Interviewer: What chemical problem does this site pose? The target is an SRPBCC family protein from Pseudomonadota, possibly one domain of it, and the binder is a 91-residue minibinder.

Target: MLDPIKKTIDVPCSAEDAFETFVNRVTHWWPRDKNSVSAMNGEVAKSVVIEPRLNGEVYEIGHDDTKHLWGSVTTYDPGKRLVLDWHIGLPADNASVVEVLFDQQSESTTTVTLIHSRWEVFGDKAADMRNGYNQGWVGVFEEAYRRACQA

Starting binder: EEIEELIDAMDDEELNLLMIYFAFHASDDEFYELFREIRARARARAAAEGGDDDEDSEEAYRRAFRQALREILAEYFEENDFDLSSFVRRR

The two are predicted to dock like this:
């Protein structure tokens, strides 16, 4: 059984602002020219959306306005916790899980933790997919998202 | 070669999962360099095939892109001795 990925950063804002940045400003910090279905087809995603509610969809809009579903929101607790079913490359009913925790340390500092689990949904590919995502969350979460929190 | 044959045999689901893996695993430098080459080869192939209106041009480019993608990923995985066996069905 493969352990969850766990990445932790400190960001220079309140938990409310860190959550807002993660959810409502994702289209501005997500690497739409690399980590997207559009990029796999030689294009740049026009936007990325996390619908800010329980059962909200997570998706990109492609250059040609095609919607590509990435997952859904299974927990929506503003300023504290976001949990997503993450099923790019998987059936929607057999998703991996991405959890994001926001723990305010001071008026101007929040610890944000990303946890990616349920690697068994990938079967024989689980170790490789975990290894790929482990590298990918460095660029996406520890770098791009952290940078967005500093803007 | 053998890796090229494996990638050519992948169905769309298998190839998409390999590409998700690559997009997340690869450094920015690797990804952008390889995808720059994929786009260039795709543009050359699409131009040679002669699509000249909006829908035909986009469809020709998409086909050319997927072919160039398969070719360049095969070259990349061969050069790096990557074992693709987890991404295709076992025989």
């Amino acid at each position: 059984m493969l352990d969850p990925i766990k990445k932790t950063i400190d960001v220079p804002c309140s938990a409310e602002d860190a959550f807002e940045t993660f959810v409502n400003r994702v289209t501005h910090w997500w690497p739409r020219d690399k980590n997207s279905v559009s990029a796999m087809n030689g294009e740049v995603a026009k936007s990325v959306v996390i619908e800010p509610r329980l059962n909200g969809e997570v998706y990109e809009i492609g250059h040609d306005d095609t919607k590509h579903l990435w997952g859904s929101v299974t927990t929506y607790d503003p300023g504290k916790r976001l949990v997503l079913d993450w099923h790019i490359g998987l059936p929607a009913d057999n998703a991996s899980v991405v959890e994001v925790l926001f723990d305010q340390q001071s008026e101007s500092t929040t610890t944000v933790t990303l946890i990616h689990s349920r690697w068994e949904v990938f079967g024989d590919k689980a170790a490789d997919m975990r290894n790929g995502y482990n590298q990918g969350w460095v660029g996406v979460f520890e770098e791009a998202y952290r940078r967005a929190c500093q803007a | 070669e053998e890796i090229e044959e494996l990638i050519d045999a992948m169905d769309d689901e298998e190839l998409n999962l390999l590409m998700i893996y690559f997009a997340f695993h690869a450094s920015d430098d690797e990804f952008y360099e390889l995808f720059r080459e994929i786009r260039a080869r795709a543009r050359a192939r699409a131009a040679a095939e002669g699509g000249d209106d909006d829908e035909d041009s986009e469809e020709a480019y998409r086909r050319a892109f997927r072919q160039a993608l398969r070719e360049i990923l095969a070259e990349y995985f061969e050069e790096n001795d990557f074992d693709l066996s987890s991404f295709v069905r076992r025989r």

Designer: The binder has to cover greasy methionines and exposed glycine backbone while accommodating the lysines and aspartates beside them. Every structure and binding outcome here comes from computation rather than experiment.

Interviewer: The first design combines L17A and F24H in the binder's second helix. Is it or the starting sequence predicted to bind more tightly?

Designer: Neither; they look equivalent. L17 touches the target's G89, F122, K125 and M129, while alanine keeps only K125. H24 gives up the target's N35 but retains Y133 and G136, including a backbone hydrogen bond to G136. Another flat ring may be an adequate substitute. Neither mutation is kept.

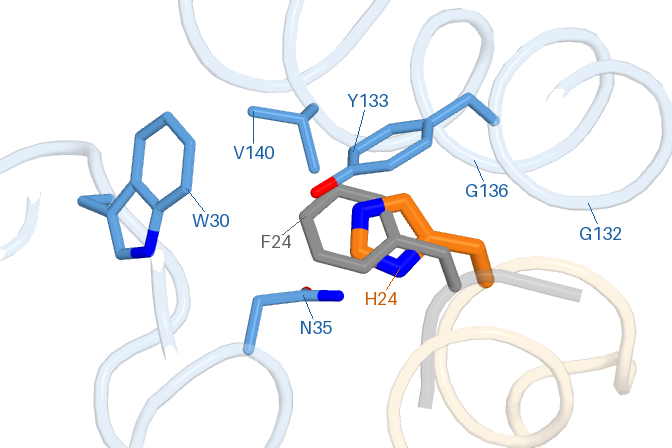
F24H near the target's N35, Y133 and G136, with the old side chain gray, the new one orange and target residues blue. Only one of the repeated predictions is pictured each time, with dashes for its possible hydrogen bonds; the discussion ignores those that don't recur across predictions.

Interviewer: Are M19A, in the same helix, and S86P, in a loop near the binder's end, predicted to be beneficial, detrimental or neutral?

Designer: Beneficial. A19 still touches the target's M40. P86 loses serine's hydrogen bond to the target's D128 but rests against D124 and K125. Proline may stiffen the loop, though neither mutation can be credited alone. Both enter the parent sequence, the best design so far.

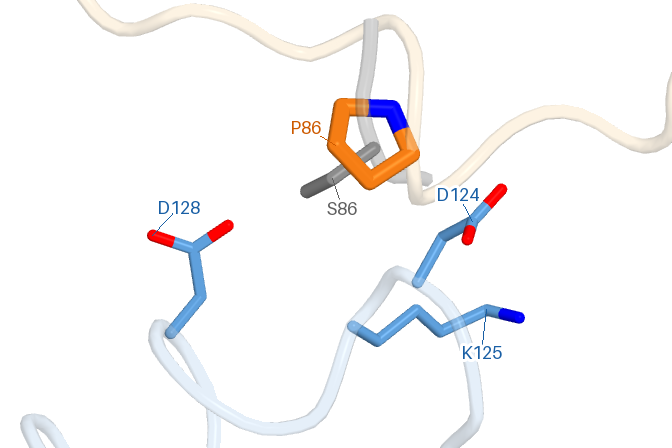
S86P with the target's D124, K125 and D128.

Interviewer: Is F31R, in the third helix, a predicted improvement or regression?

Designer: A large regression. F31 lies against the target's K34 and M40. Arginine instead puts a positive charge beside that lysine, and backbone hydrogen bonds from the binder's A23 and A26 to K34 disappear. Repulsion and lost packing probably both contribute.

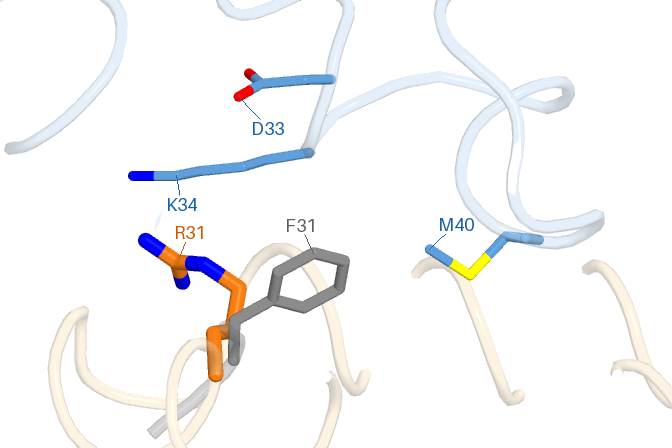
F31R with the target's D33, K34 and M40.

Interviewer: How does I20T in the second helix, with F82E in the terminal loop, compare with the parent sequence?

Designer: The parent sequence is predicted to bind far more tightly. I20 meets the target's I88, which threonine only grazes. F82 lies against the target's D128, while glutamate finds no lasting partner. Both mutations make a hydrophobic position polar, and either could be responsible.

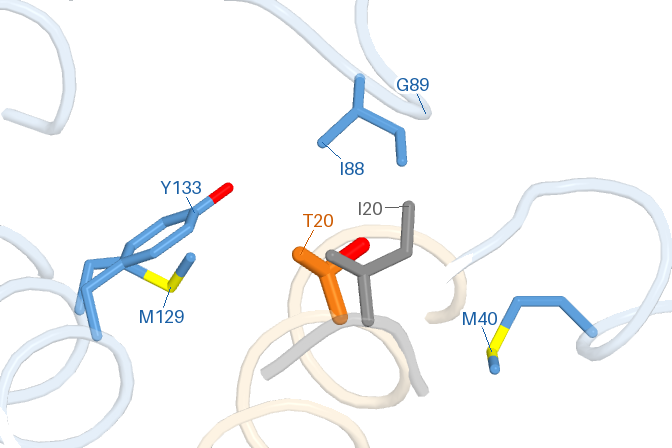
I20T with the target's M40, I88 and Y133.

Interviewer: Which label fits F87K, in that loop?

Designer: Detrimental, by prediction. F87 covers the target's K125, D128 and M129. Lysine holds none of them, and the binder's neighboring P86 loses its packing too. The ring seems to anchor this loop.

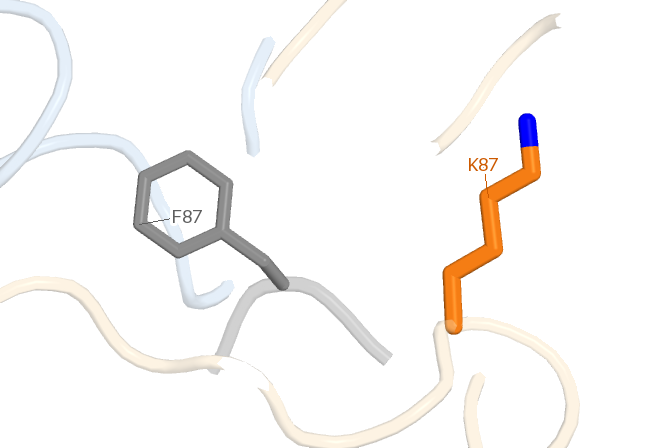
F87K, with the old binder laid onto the new pose and no target residue close enough to draw.

Interviewer: Do F24Y and F65Y, in the second and fourth helices, improve on the parent sequence or fall behind?

Designer: They fall far behind in predicted binding. Y24 keeps most of phenylalanine's contacts but loses the target's W30. Y65 still covers the target's M40, N41 and G42, adding a hydrogen bond to G42, while the binder's A23 and R66 lose hydrogen bonds. A hydroxyl may fit poorly, but this pair cannot show at which position.

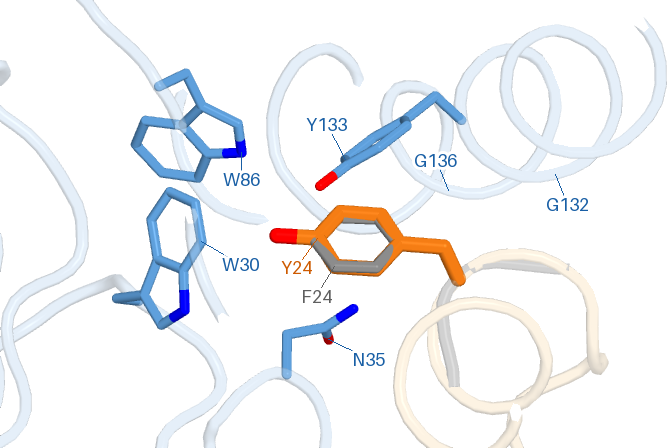
F24Y with the target's W30, N35, Y133 and G136.

Interviewer: Which is expected to bind more tightly, F65A or the parent sequence?

Designer: The parent sequence, by a wide margin. Of the target's M40, N41 and G42, alanine reaches only N41. Glycine leaves backbone exposed for a broad ring to lie on, and a methyl group presumably cannot span that surface.

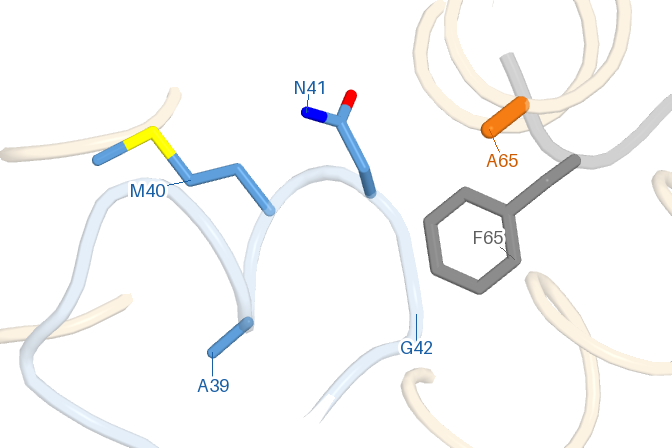
F65A with the target's M40, N41 and G42.

Interviewer: How would you label E58F, also in the fourth helix?

Designer: Beneficial in the prediction. E58 has no stable partner, whereas phenylalanine lies against the target's E43 and H63. The binder's Y61 also reaches the target's G42, and R62 hydrogen-bonds to N41. The ring probably extends the interface, and removing a negative charge near E43 may help. E58F joins the parent sequence.

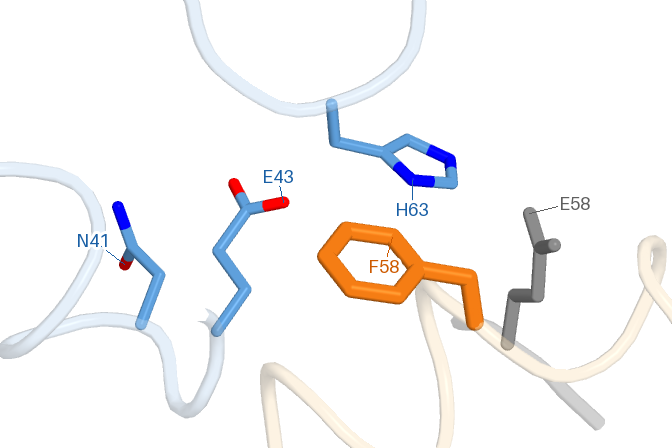
E58F with the target's N41, E43 and H63.

Interviewer: Is E13Q, in the second helix, an improvement or a regression?

Designer: Neither; its predicted binding is on par. Glutamate brushes the target's G89 and P91, and glutamine settles against P91. The charge seems unimportant at this edge, and E13 stays.

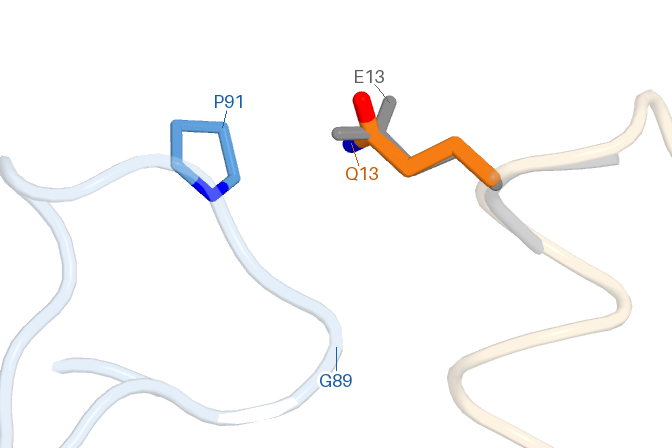
E13Q with the target's G89 and P91.

Interviewer: Compare H25G, further along that helix, with the parent sequence.

Designer: Their predicted binding looks equivalent. Histidine only skims the target's N131, G132 and Q135, and glycine remains loosely near the latter two. There is apparently little to lose, and H25 stays.

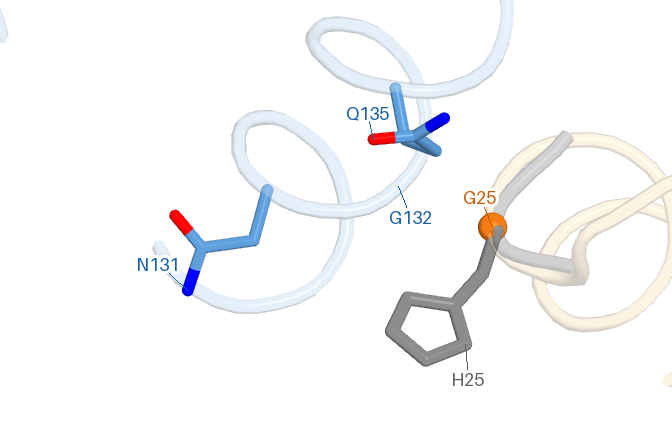
H25G with the target's N131, G132 and Q135.

Interviewer: What label goes to R39K, in the third helix, together with F65T?

Designer: Strongly detrimental, as modelled. Unlike the unengaged arginine, K39 touches the target's G42 and forms a salt bridge with E43. T65, however, loses the target's M40 and G42. Given F65A, I suspect the missing ring, although the pair doesn't separate the effects.

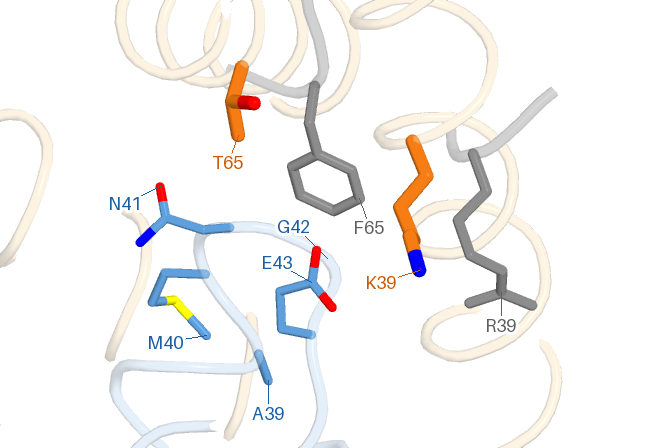
F65T and R39K with the target's M40, N41, G42 and E43.

Interviewer: Is A23M, in the second helix, a step forward or back?

Designer: A predicted step back. The backbone of A23 hydrogen-bonds to the target's K34 and N35. Methionine keeps the N35 bond and reaches M40, but the K34 bond goes, and the binder's F31 and F35 lose M40. The longer side chain seems to crowd out its neighbors.

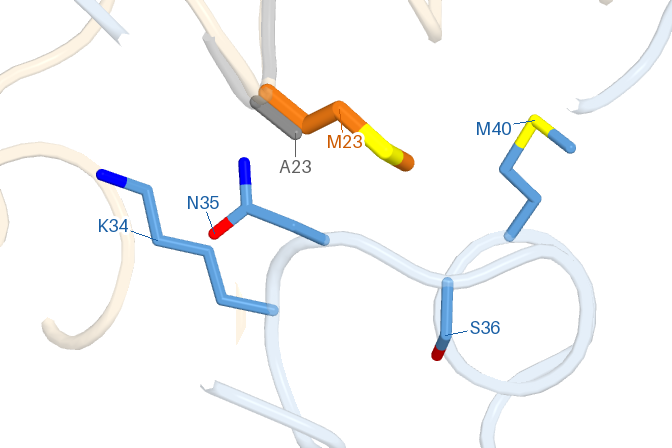
A23M with the target's K34, N35 and M40.

Interviewer: Between Y21P, in the same helix, and the parent sequence, which binds more tightly?

Designer: The parent sequence is expected to. Y21 stretches across the target's D128, M129 and G132, while proline keeps only M129. Proline also lacks the amide hydrogen a helix uses, so distortion may add to the lost coverage.

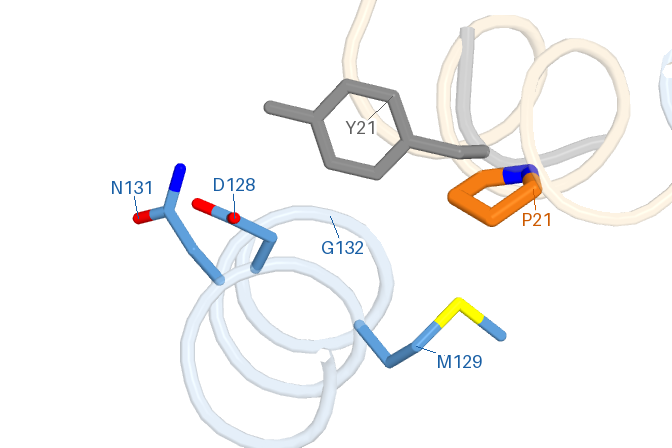
Y21P with the target's D128, M129 and G132.

Interviewer: Is L17A alone beneficial, detrimental or neutral?

Designer: Neutral, by prediction. Leucine now contacts the target's L90, K125 and M129, while alanine merely brushes G89 and L90. The contacts don't explain why that loss costs so little. L17 remains.

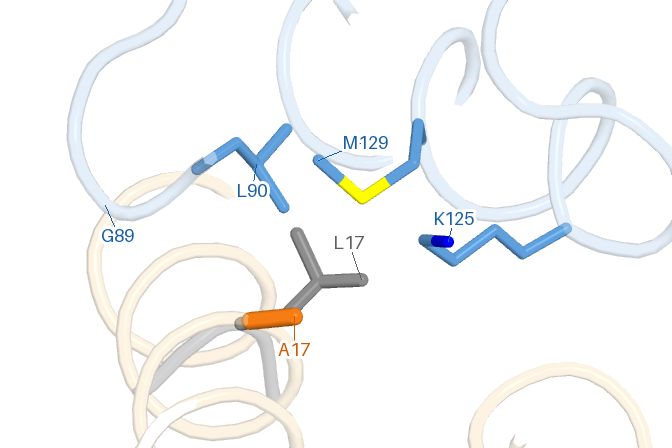
L17A with the target's G89, L90, K125 and M129.

Interviewer: Does I38V, in the third helix, bring a gain or a loss?

Designer: Neither; it is predicted to perform on par. Neither side chain holds on to the target, so trimming a carbon leaves the interface much the same. I38 is retained.

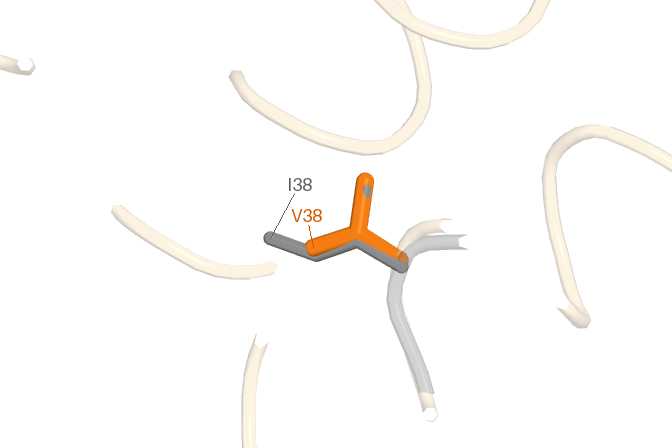
I38V, with no target residue close enough to draw.

Interviewer: How does F65I compare with the parent sequence?

Designer: The parent sequence has tighter predicted binding. Isoleucine keeps the target's N41 but loses M40 and G42, and the binder's F58 and Y61 lose contacts too. Hydrophobicity alone seems insufficient without phenylalanine's reach and flat face.

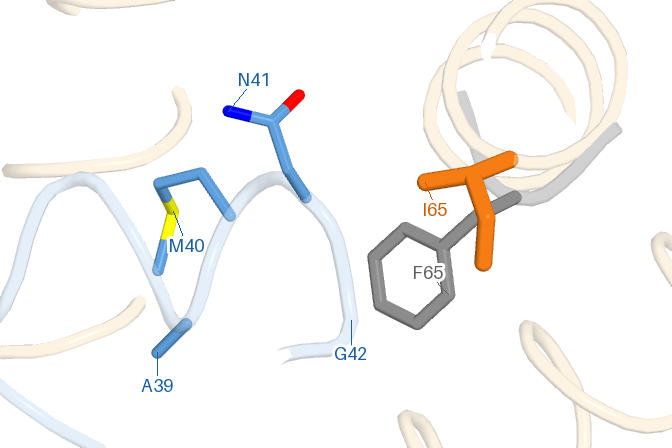
F65I with the target's M40, N41 and G42.

Interviewer: Which label suits F24M?

Designer: Detrimental to predicted binding. Methionine retains the target's Y133 and G136 and picks up G132, but loses W30 and N35. Histidine made similar contacts without an evident cost alongside L17A, so ring shape may matter, though the tyrosine design cautions against assuming any ring fits.

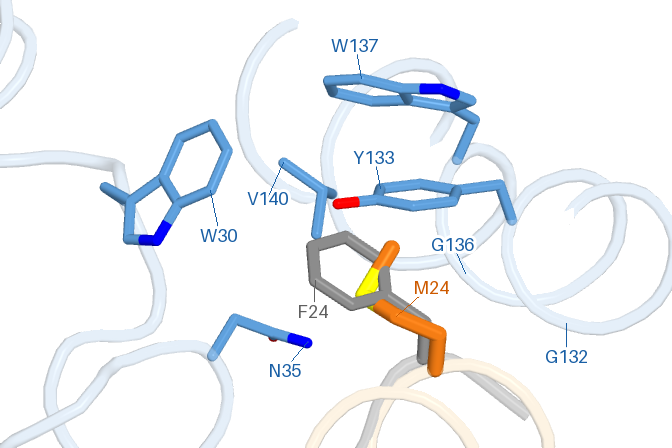
F24M with the target's W30, N35, G132, Y133 and G136.

Interviewer: Is F31D an improvement or a regression?

Designer: A large predicted regression. Phenylalanine sits against the target's K34 and M40, but with aspartate the complex has no reliable modelled arrangement, so new contacts cannot be assigned. Since both charges fare badly, this position probably needs nonpolar bulk.

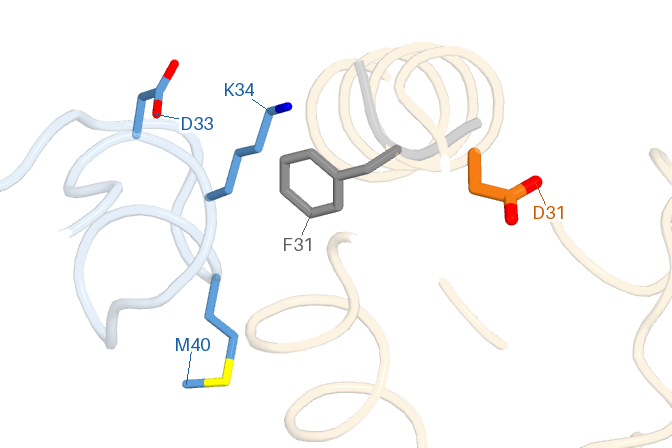
F31D with the target's D33, K34 and M40.

Interviewer: Which design comes out best overall?

Designer: The one carrying M19A, S86P and E58F. It is predicted to bind better than the start, with a confidently modelled interface.

Final binder: EEIEELIDAMDDEELNLLAIYFAFHASDDEFYELFREIRARARARAAAEGGDDDEDSFEAYRRAFRQALREILAEYFEENDFDLSPFVRRR

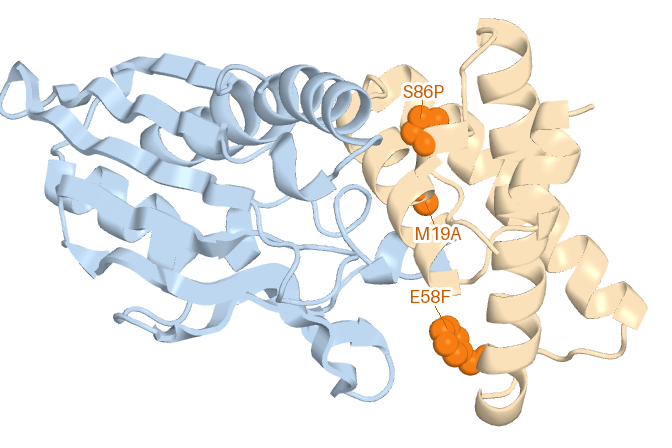
The whole final complex, with the target pale blue, the binder pale orange and side chains that differ from the start as orange spheres.

Interviewer: What does this target want from a binder?

Designer: The predictions favor broad aromatic side chains around its methionines: binder F31 against target K34 and M40, F65 across M40, N41 and G42, and F87 and Y21 over D128 and M129. They also favor F24 beside the target's Y133 and G136, and F58 against E43 and H63. Binder position 23 does better small, with its backbone free to meet the target's K34 and N35. A19 and P86 are supported as a pair, as is keeping I20 and F82 hydrophobic. Binder positions 13, 17, 25 and 38 tolerate the substitutions tried.

The predictions disfavor charge at binder positions 31 and 87, smaller side chains at 65, proline at 21, methionine at 23 or 24, and tyrosines at 24 and 65 together. A new salt bridge or hydrogen bond does not rescue the designs here that alter the ring at 65.